Mutating a minibinder against an Asgard acyl-CoA thioesterase

A tryptophan, the last residue of the chain, marked one edge of the site on the target, an acyl-CoA thioesterase from the Asgard group. The binder had 83 residues. All structures and binding effects here were model predictions, and none was an experimental finding.

Target sequence: MPKKTVEQSRTVMTQTVFPNHVNNNGTLYGGVLLDWIDSIAGIVAKRHSRSAVVTASIDSLSFLNPIKQRDIVILEGWINYVGRSSMEIEVRVTSENPITGKKSKTCRAFLTYVAMNEDGDPMEAPDLELRTEEEKERYHAAKQRREERLRRRDLEPGMW

Starting binder: MKLDFEQDVKNIKEFIEARDEMFDAAKILLRASNTDELKDIARELLKETDNPAIRKAVEKILKSDDGGEIEVHFSIHFDFDFD

This is the structural model for those sequences.
Amino acid sequence: MPKKTVEQSRTVMTQTVFPNHVNNNGTLYGGVLLDWIDSIAGIVAKRHSRSAVVTASIDSLSFLNPIKQRDIVILEGWINYVGRSSMEIEVRVTSENPITGKKSKTCRAFLTYVAMNEDGDPMEAPDLELRTEEEKERYHAAKQRREERLRRRDLEPGMW
Amino acid sequence: MKLDFEQDVKNIKEFIEARDEMFDAAKILLRASNTDELKDIARELLKETDNPAIRKAVEKILKSDDGGEIEVHFSIHFDFDFD
Repeated sequence: MPKKTVEQSRTVMTQTVFPNHVNNNGTLYGGVLLDWIDSIAGIVAKRHSRSAVVTASIDSLSFLNPIKQRDIVILEGWINYVGRSSMEIEVRVTSENPITGKKSKTCRAFLTYVAMNEDGDPMEAPDLELRTEEEKERYHAAKQRREERLRRRDLEPGMW
Repeated sequence: MKLDFEQDVKNIKEFIEARDEMFDAAKILLRASNTDELKDIARELLKETDNPAIRKAVEKILKSDDGGEIEVHFSIHFDFDFD
């Protein structure tokens, strides 16, 4: 099975925050942002595996800065690691003030997706072809996150 | 504030059911804009759910002394090996 590059599945989404997306303070609901993050990560996973996919975990989702109704929201997702059927996707969220153009980092998430066959069972995903030192570093960090997740019961999840 | 959901599941069917419940709970909790709202939502969830992982996470929120903080750390973990 041929390997695939990180760039073949990298995805960018741009969203406008509408009135029904915000609370009484004009701040984007975290649940709406969670839906957007899961959506872009699912697209990355589907582009890599070309199969049905299911979200298996979300690690280290942190909401660093509030997103306001008037803001432009930019989500970028890419694949860090591939196991046999599992894929770790990283999503980064940036807000942009539409008046000034100032960008702020708001959220970073790691999600694990599993490739699924037509019978609803896990299936093999294509291996990842790593082309840069940064991609290799992200791969090894993702592998460590997976091993940490598998052995932890007493550690606090979500620590950065 | 930390929102940590963790559940042991035996098979793919249990995983899908637990996942859907945890995503729904997370979306509701993440509607809060401050600690007071979060605790109010957490109290309502505790009345409505029998899911042990959701109850554990909610009870941890209710014991928290954090005040008014906006920053949220969130994770969902299932103890299920797909590989």

Each round mutated the reference, the best design up to that point.

Round 1. K27Q, I76L and D83Y were tested together. Binder K27 had formed a salt bridge with target D35, I76 had paired its backbone with target I58, and D83 had bonded to target S85, S86 and R146. Scored against the target, the variant showed a predicted loss in affinity and was dropped. It could not be placed reliably. Neutralizing both charged residues may have cost their salt bridges.

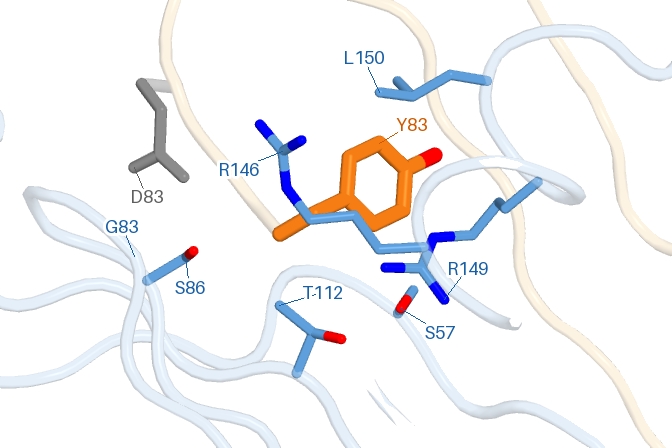
D83Y near target S86 and R146, overlaid on the earlier pose, with the old side chain gray, the new one orange and target residues blue. Throughout, dashed lines are the polar contacts of just the one model drawn; the description keeps to bonds found in a majority of the models.

Round 2. L30F and F82I changed two hydrophobic contacts. Binder L30 had rested against target G30, G31, L34 and F63, and F82 against target A56 and V114. The pair reduced modelled binding and was discarded. The pose was uncertain, though a ring may have been too bulky against the glycines.

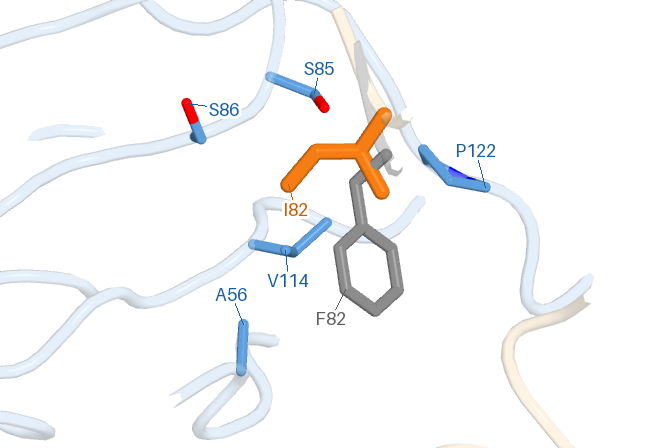
F82I with target A56, V114 and P122.

Round 3. R31V and F78Y replaced an arginine hydrogen-bonded to target Y29 and a phenylalanine that only grazed target A56. Predicted affinity fell sharply, and neither was kept. No dependable pose emerged. Valine could not supply arginine's hydrogen bond and suits helices poorly, either of which might have mattered.

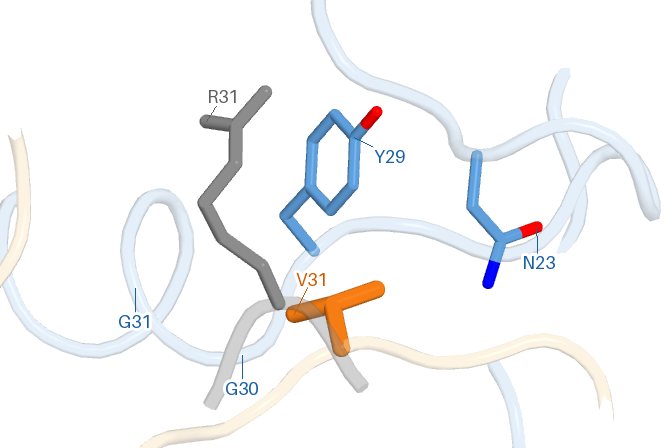
R31V near target Y29, overlaid on the earlier pose.

Round 4. E6K, K60R and D83E were combined. Binder E6 and K60 had lacked steady contacts, while D83 had bonded to target S85, S86 and R146. The prediction flagged a possible lack of effect on affinity, so the reference stood. K6 brushed target E156, M159 and W160, R60 stayed unengaged, and E83 made only backbone bonds to target R84 and S85. The original D83 salt bridge seemed dispensable, or its loss was offset.

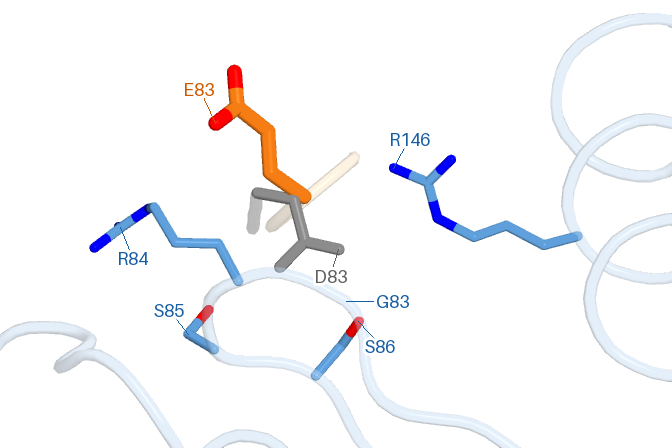
D83E with target R84, S85 and R146.

Round 5. E6R, S75E and F78L altered lightly engaged positions. Binder E6 had no stable partner, S75 had skimmed target I58, and F78 target A56. The variant scored a predicted gain in affinity and became the reference. E75 lay along target R149 and formed a salt bridge with R152, while binder I76 gained backbone pairing with target A56. An acid facing this basic helix was the likeliest benefit, since L78 hardly met target R153 and R6 sat near the like-charged target R152.

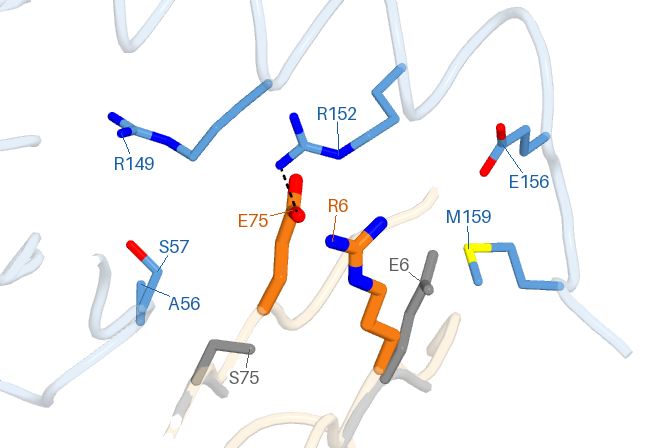
S75E and E6R near target R149, R152 and E156, with the old binder overlaid on the new pose.

Round 6. R6L, F15L and L30K came next. Binder R6 had been near target R152, F15 had covered target V54 and A56, and L30 had touched target G30, G31 and F63. Together they greatly reduced modelled binding and were set aside. The placement was unreliable, but a lysine charge against that nonpolar patch was a plausible cause.

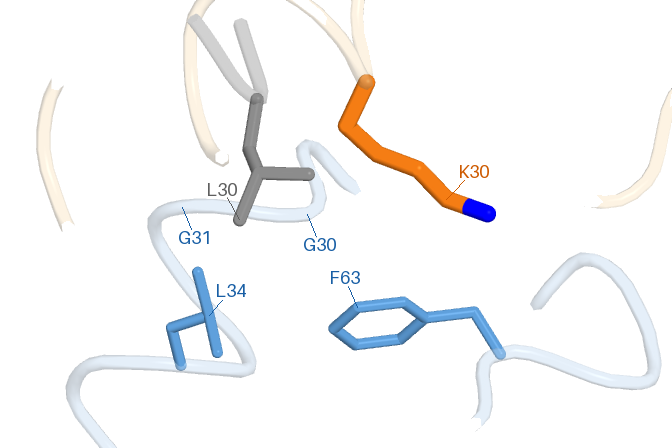
L30K with target G30, G31, L34 and F63.

Round 7. K27E reversed the charge paired with target D35, and F82L shrank a side chain lying against target V114 and P122. Predicted affinity went far down, and the reference stayed. With no trustworthy pose, repulsion between binder E27 and target D35 remained only an inference.

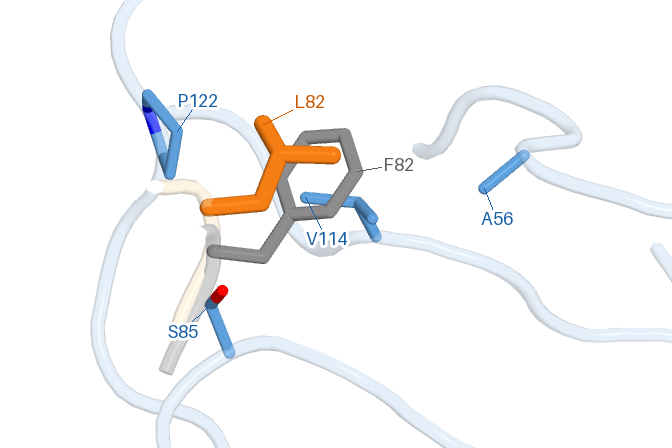
F82L with target A56, V114 and P122.

Round 8. L30V, S33T and E69S changed the residues touching, respectively, the target's G30, G31 and F63 patch, its N23 and its L64. The model flagged a possible large affinity loss, and the set was dropped. The binding mode was unresolved. Valine, shorter and branched near the backbone, may have filled leucine's place poorly.

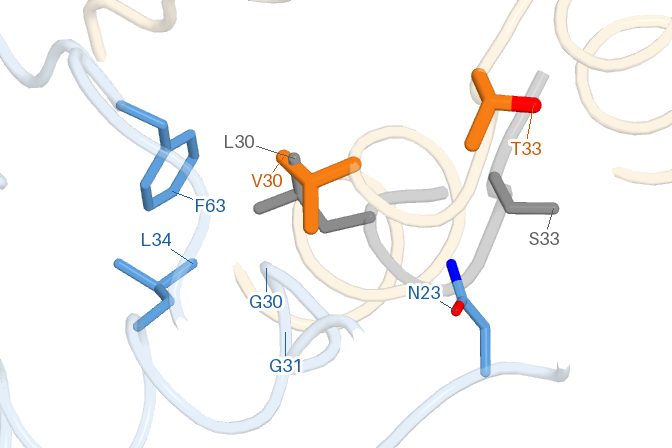
L30V and S33T with target N23, G30, G31 and F63.

Round 9. I12Y, R31Y and E71W introduced aromatic rings. Binder I12 had contacted target M116 and P122, R31 had leaned on target Y29, and E71 had grazed target S60 and L61. Scoring predicted a loss in affinity, and none was retained. Y12 kept only target M116, Y31 spread over target Y29, G31 and V32, and W71 reached target F63. Binder V72 lost its backbone pairing with target L61, although I76 gained pairing with target I58. The rings may have shifted the binder's strand unfavorably.

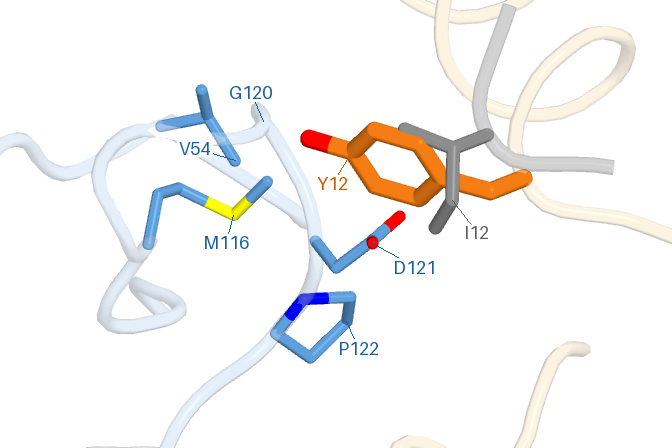
I12Y with target M116 and P122.

Round 10. F15L was tried again, now with K56R. Binder F15 had covered target V54 and A56, and K56 had hydrogen-bonded to the backbone of target M159. The pair boosted modelled binding greatly and became the reference. L15 kept the same partners, and R56 rested against target M159. Binder I12 gained target D121, I16 took up target V54 as R19 left it, and R31 regained its bond to target Y29. The smaller leucine may have let the helix settle closer, though neither mutation was isolated. The result pointed away from F15L as the cause in round 6.

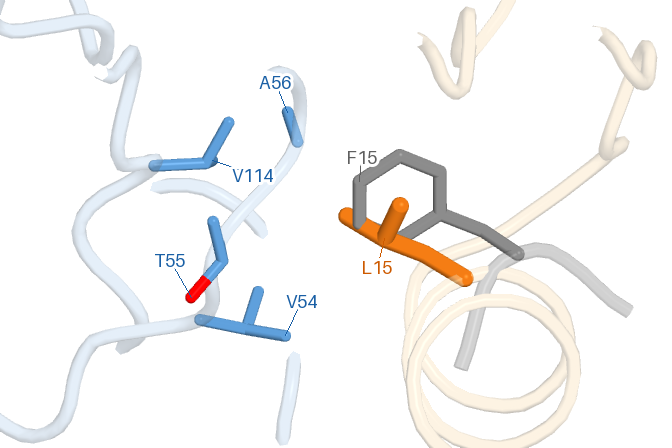
F15L with target V54, A56 and V114.

Round 11. I12N and K27L swapped polarity at two helix positions. Binder I12 had nestled against target M116, G120, D121 and P122, and K27 had paired with target D35. Predicted affinity dropped steeply, and both were discarded. No firm pose was found. Asparagine probably suited the methionine and proline poorly, and leucine could not balance the aspartate's charge.

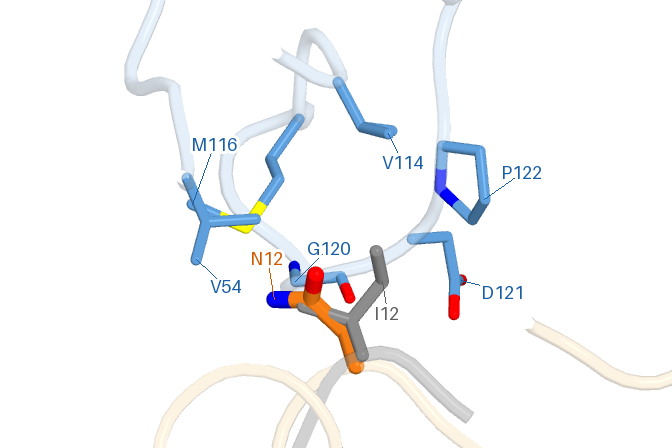
I12N near target M116 and P122, overlaid on the earlier pose.

Round 12. E69P and F74M changed a loop residue by then without steady contacts and a strand residue lying against target I58. The prediction flagged a possible affinity gain, and the variant became the reference. P69 met target L64, while M74 reached target T55, S57 and I58 and paired its backbone with I58. Binder D8 gained a salt bridge with target R153, and E71 a hydrogen bond to target S60. Flexible methionine may have fitted the strand edge better, and proline may have steadied the loop.

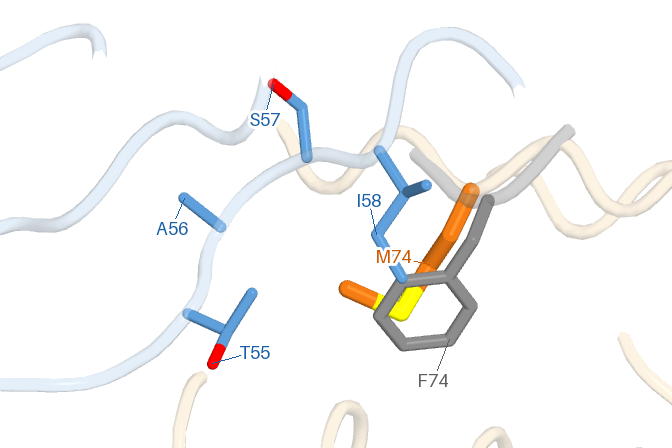
F74M with target T55, S57 and I58.

Round 13. R6T and K27Y replaced two basic residues. Binder R6 now bridged to target E156 and touched W160, still near R152, and K27 bridged to target D35. The variant scored a large predicted loss in affinity and was dropped. T6 kept only target W160, and Y27 lay against target G31, V32 and D35 without a salt bridge. Binder M74 lost target T55 and S57. Ring contact apparently did not make up for the missing charge pairing.

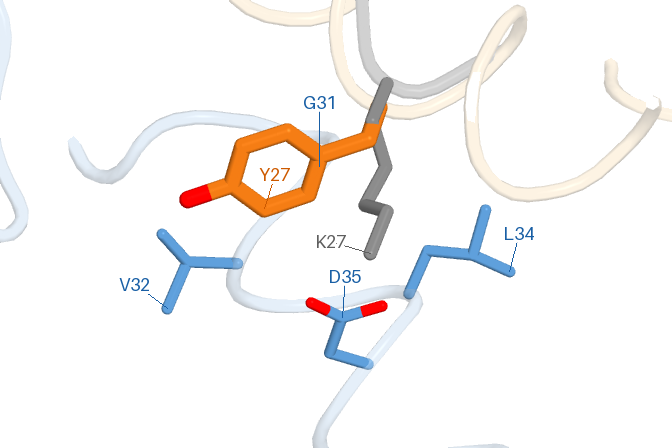
K27Y with target G31, V32 and D35.

Round 14. K27R, L30E and E75A were combined. Binder K27 had paired with target D35, L30 had covered target G30, G31 and F63, and E75 had paired with target R152. The set strongly reduced modelled binding and was not kept. Its position on the target was doubtful. Arginine preserved the charge, so an acid on the nonpolar patch and the loss of E75 were the stronger suspects.

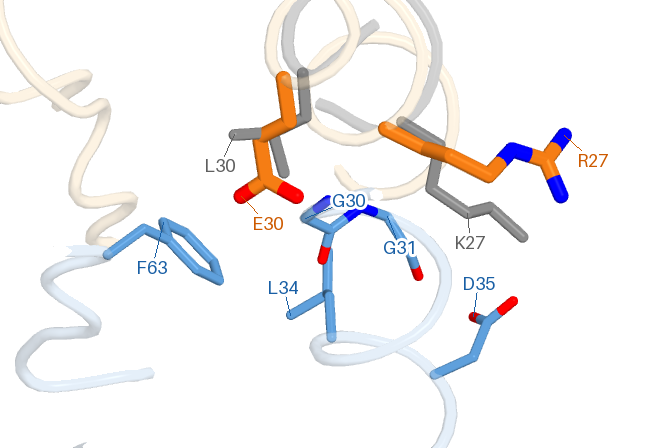
L30E and K27R near target G31, D35 and F63, overlaid on the earlier pose.

Round 15. R6T and D8P changed residues that had formed salt bridges with target E156 and R153, respectively, and had both touched W160. Predicted affinity went down, and the reference stood. Neither replacement held a steady contact, and binder E71 lost target S60. Proline lacks a backbone NH and may also have disturbed the binder's first strand.

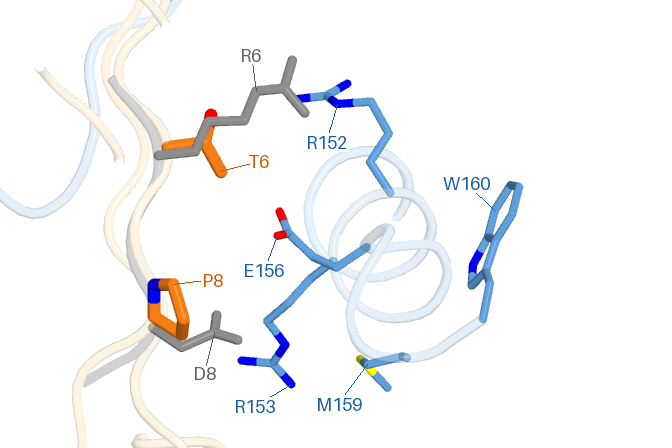
R6T and D8P with target R153, E156 and W160.

Round 16. R6V and I70V altered the arginine contacting target E156 and W160 and an isoleucine whose backbone paired with target F63. The model flagged possibly unchanged affinity, and the reference was retained. V70 kept the backbone bond, V6 disengaged, and binder D8 lost its bridge to target R153. These salt bridges therefore seemed optional, which shifted suspicion toward K27Y in round 13 and D8P in round 15.

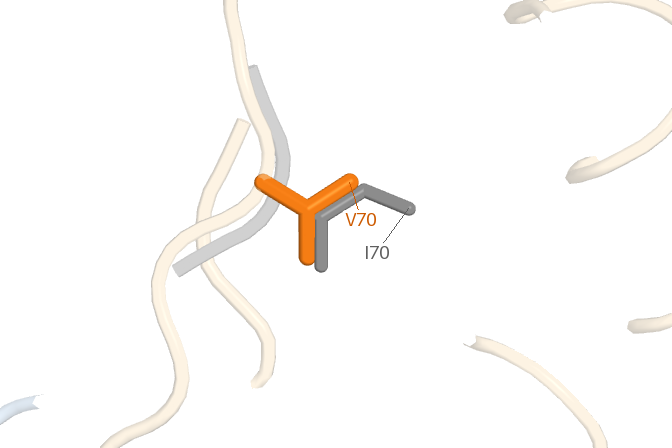
I70V, with no target residue near enough to be drawn.

The best design was the round 12 variant, carrying E6R, F15L, K56R, E69P, F74M, S75E and F78L. Its predicted binding was far better than that of the start, and its interface was modelled with confidence.

Final binder: MKLDFRQDVKNIKELIEARDEMFDAAKILLRASNTDELKDIARELLKETDNPAIRRAVEKILKSDDGGPIEVHMEIHLDFDFD

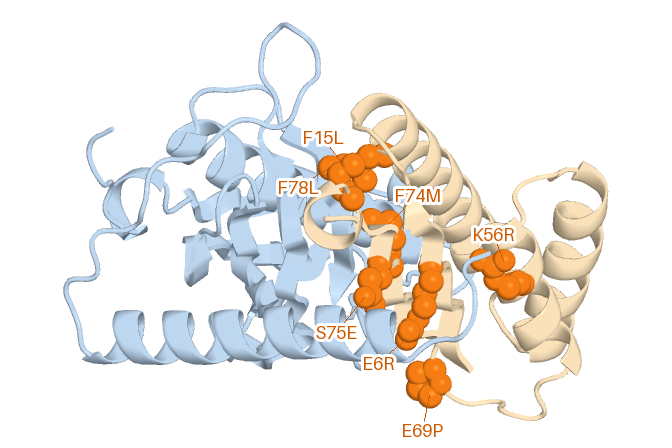
The final complex, with the target pale blue, the binder pale orange and side chains differing from the start as orange spheres.

The predictions favored a binder with a helix and a strand laid along this target, although no mutation was tested alone. On the helix, they favored aliphatic side chains: I12 against target M116 and P122, L15 and I16 over target V54, and L30 against target G30, G31 and F63. Binder F23 covered target L34 and I58, and R19 and K27 paired with target D38 and D35. Every variant that replaced binder I12, K27, L30 or R31 was predicted to bind worse.

On the strand, the predictions favored backbone pairing from binder I70 to I76 along target F63 to A56, with proline just before it, flexible methionine at 74 and an acid at 75 facing target R149 and R152. Binder positions 6 and 83 appeared more forgiving. The changes to avoid were charge or altered shape at binder 30, loss of the positive charge at 27, a polar or bulky residue at 12, and probably proline at 8.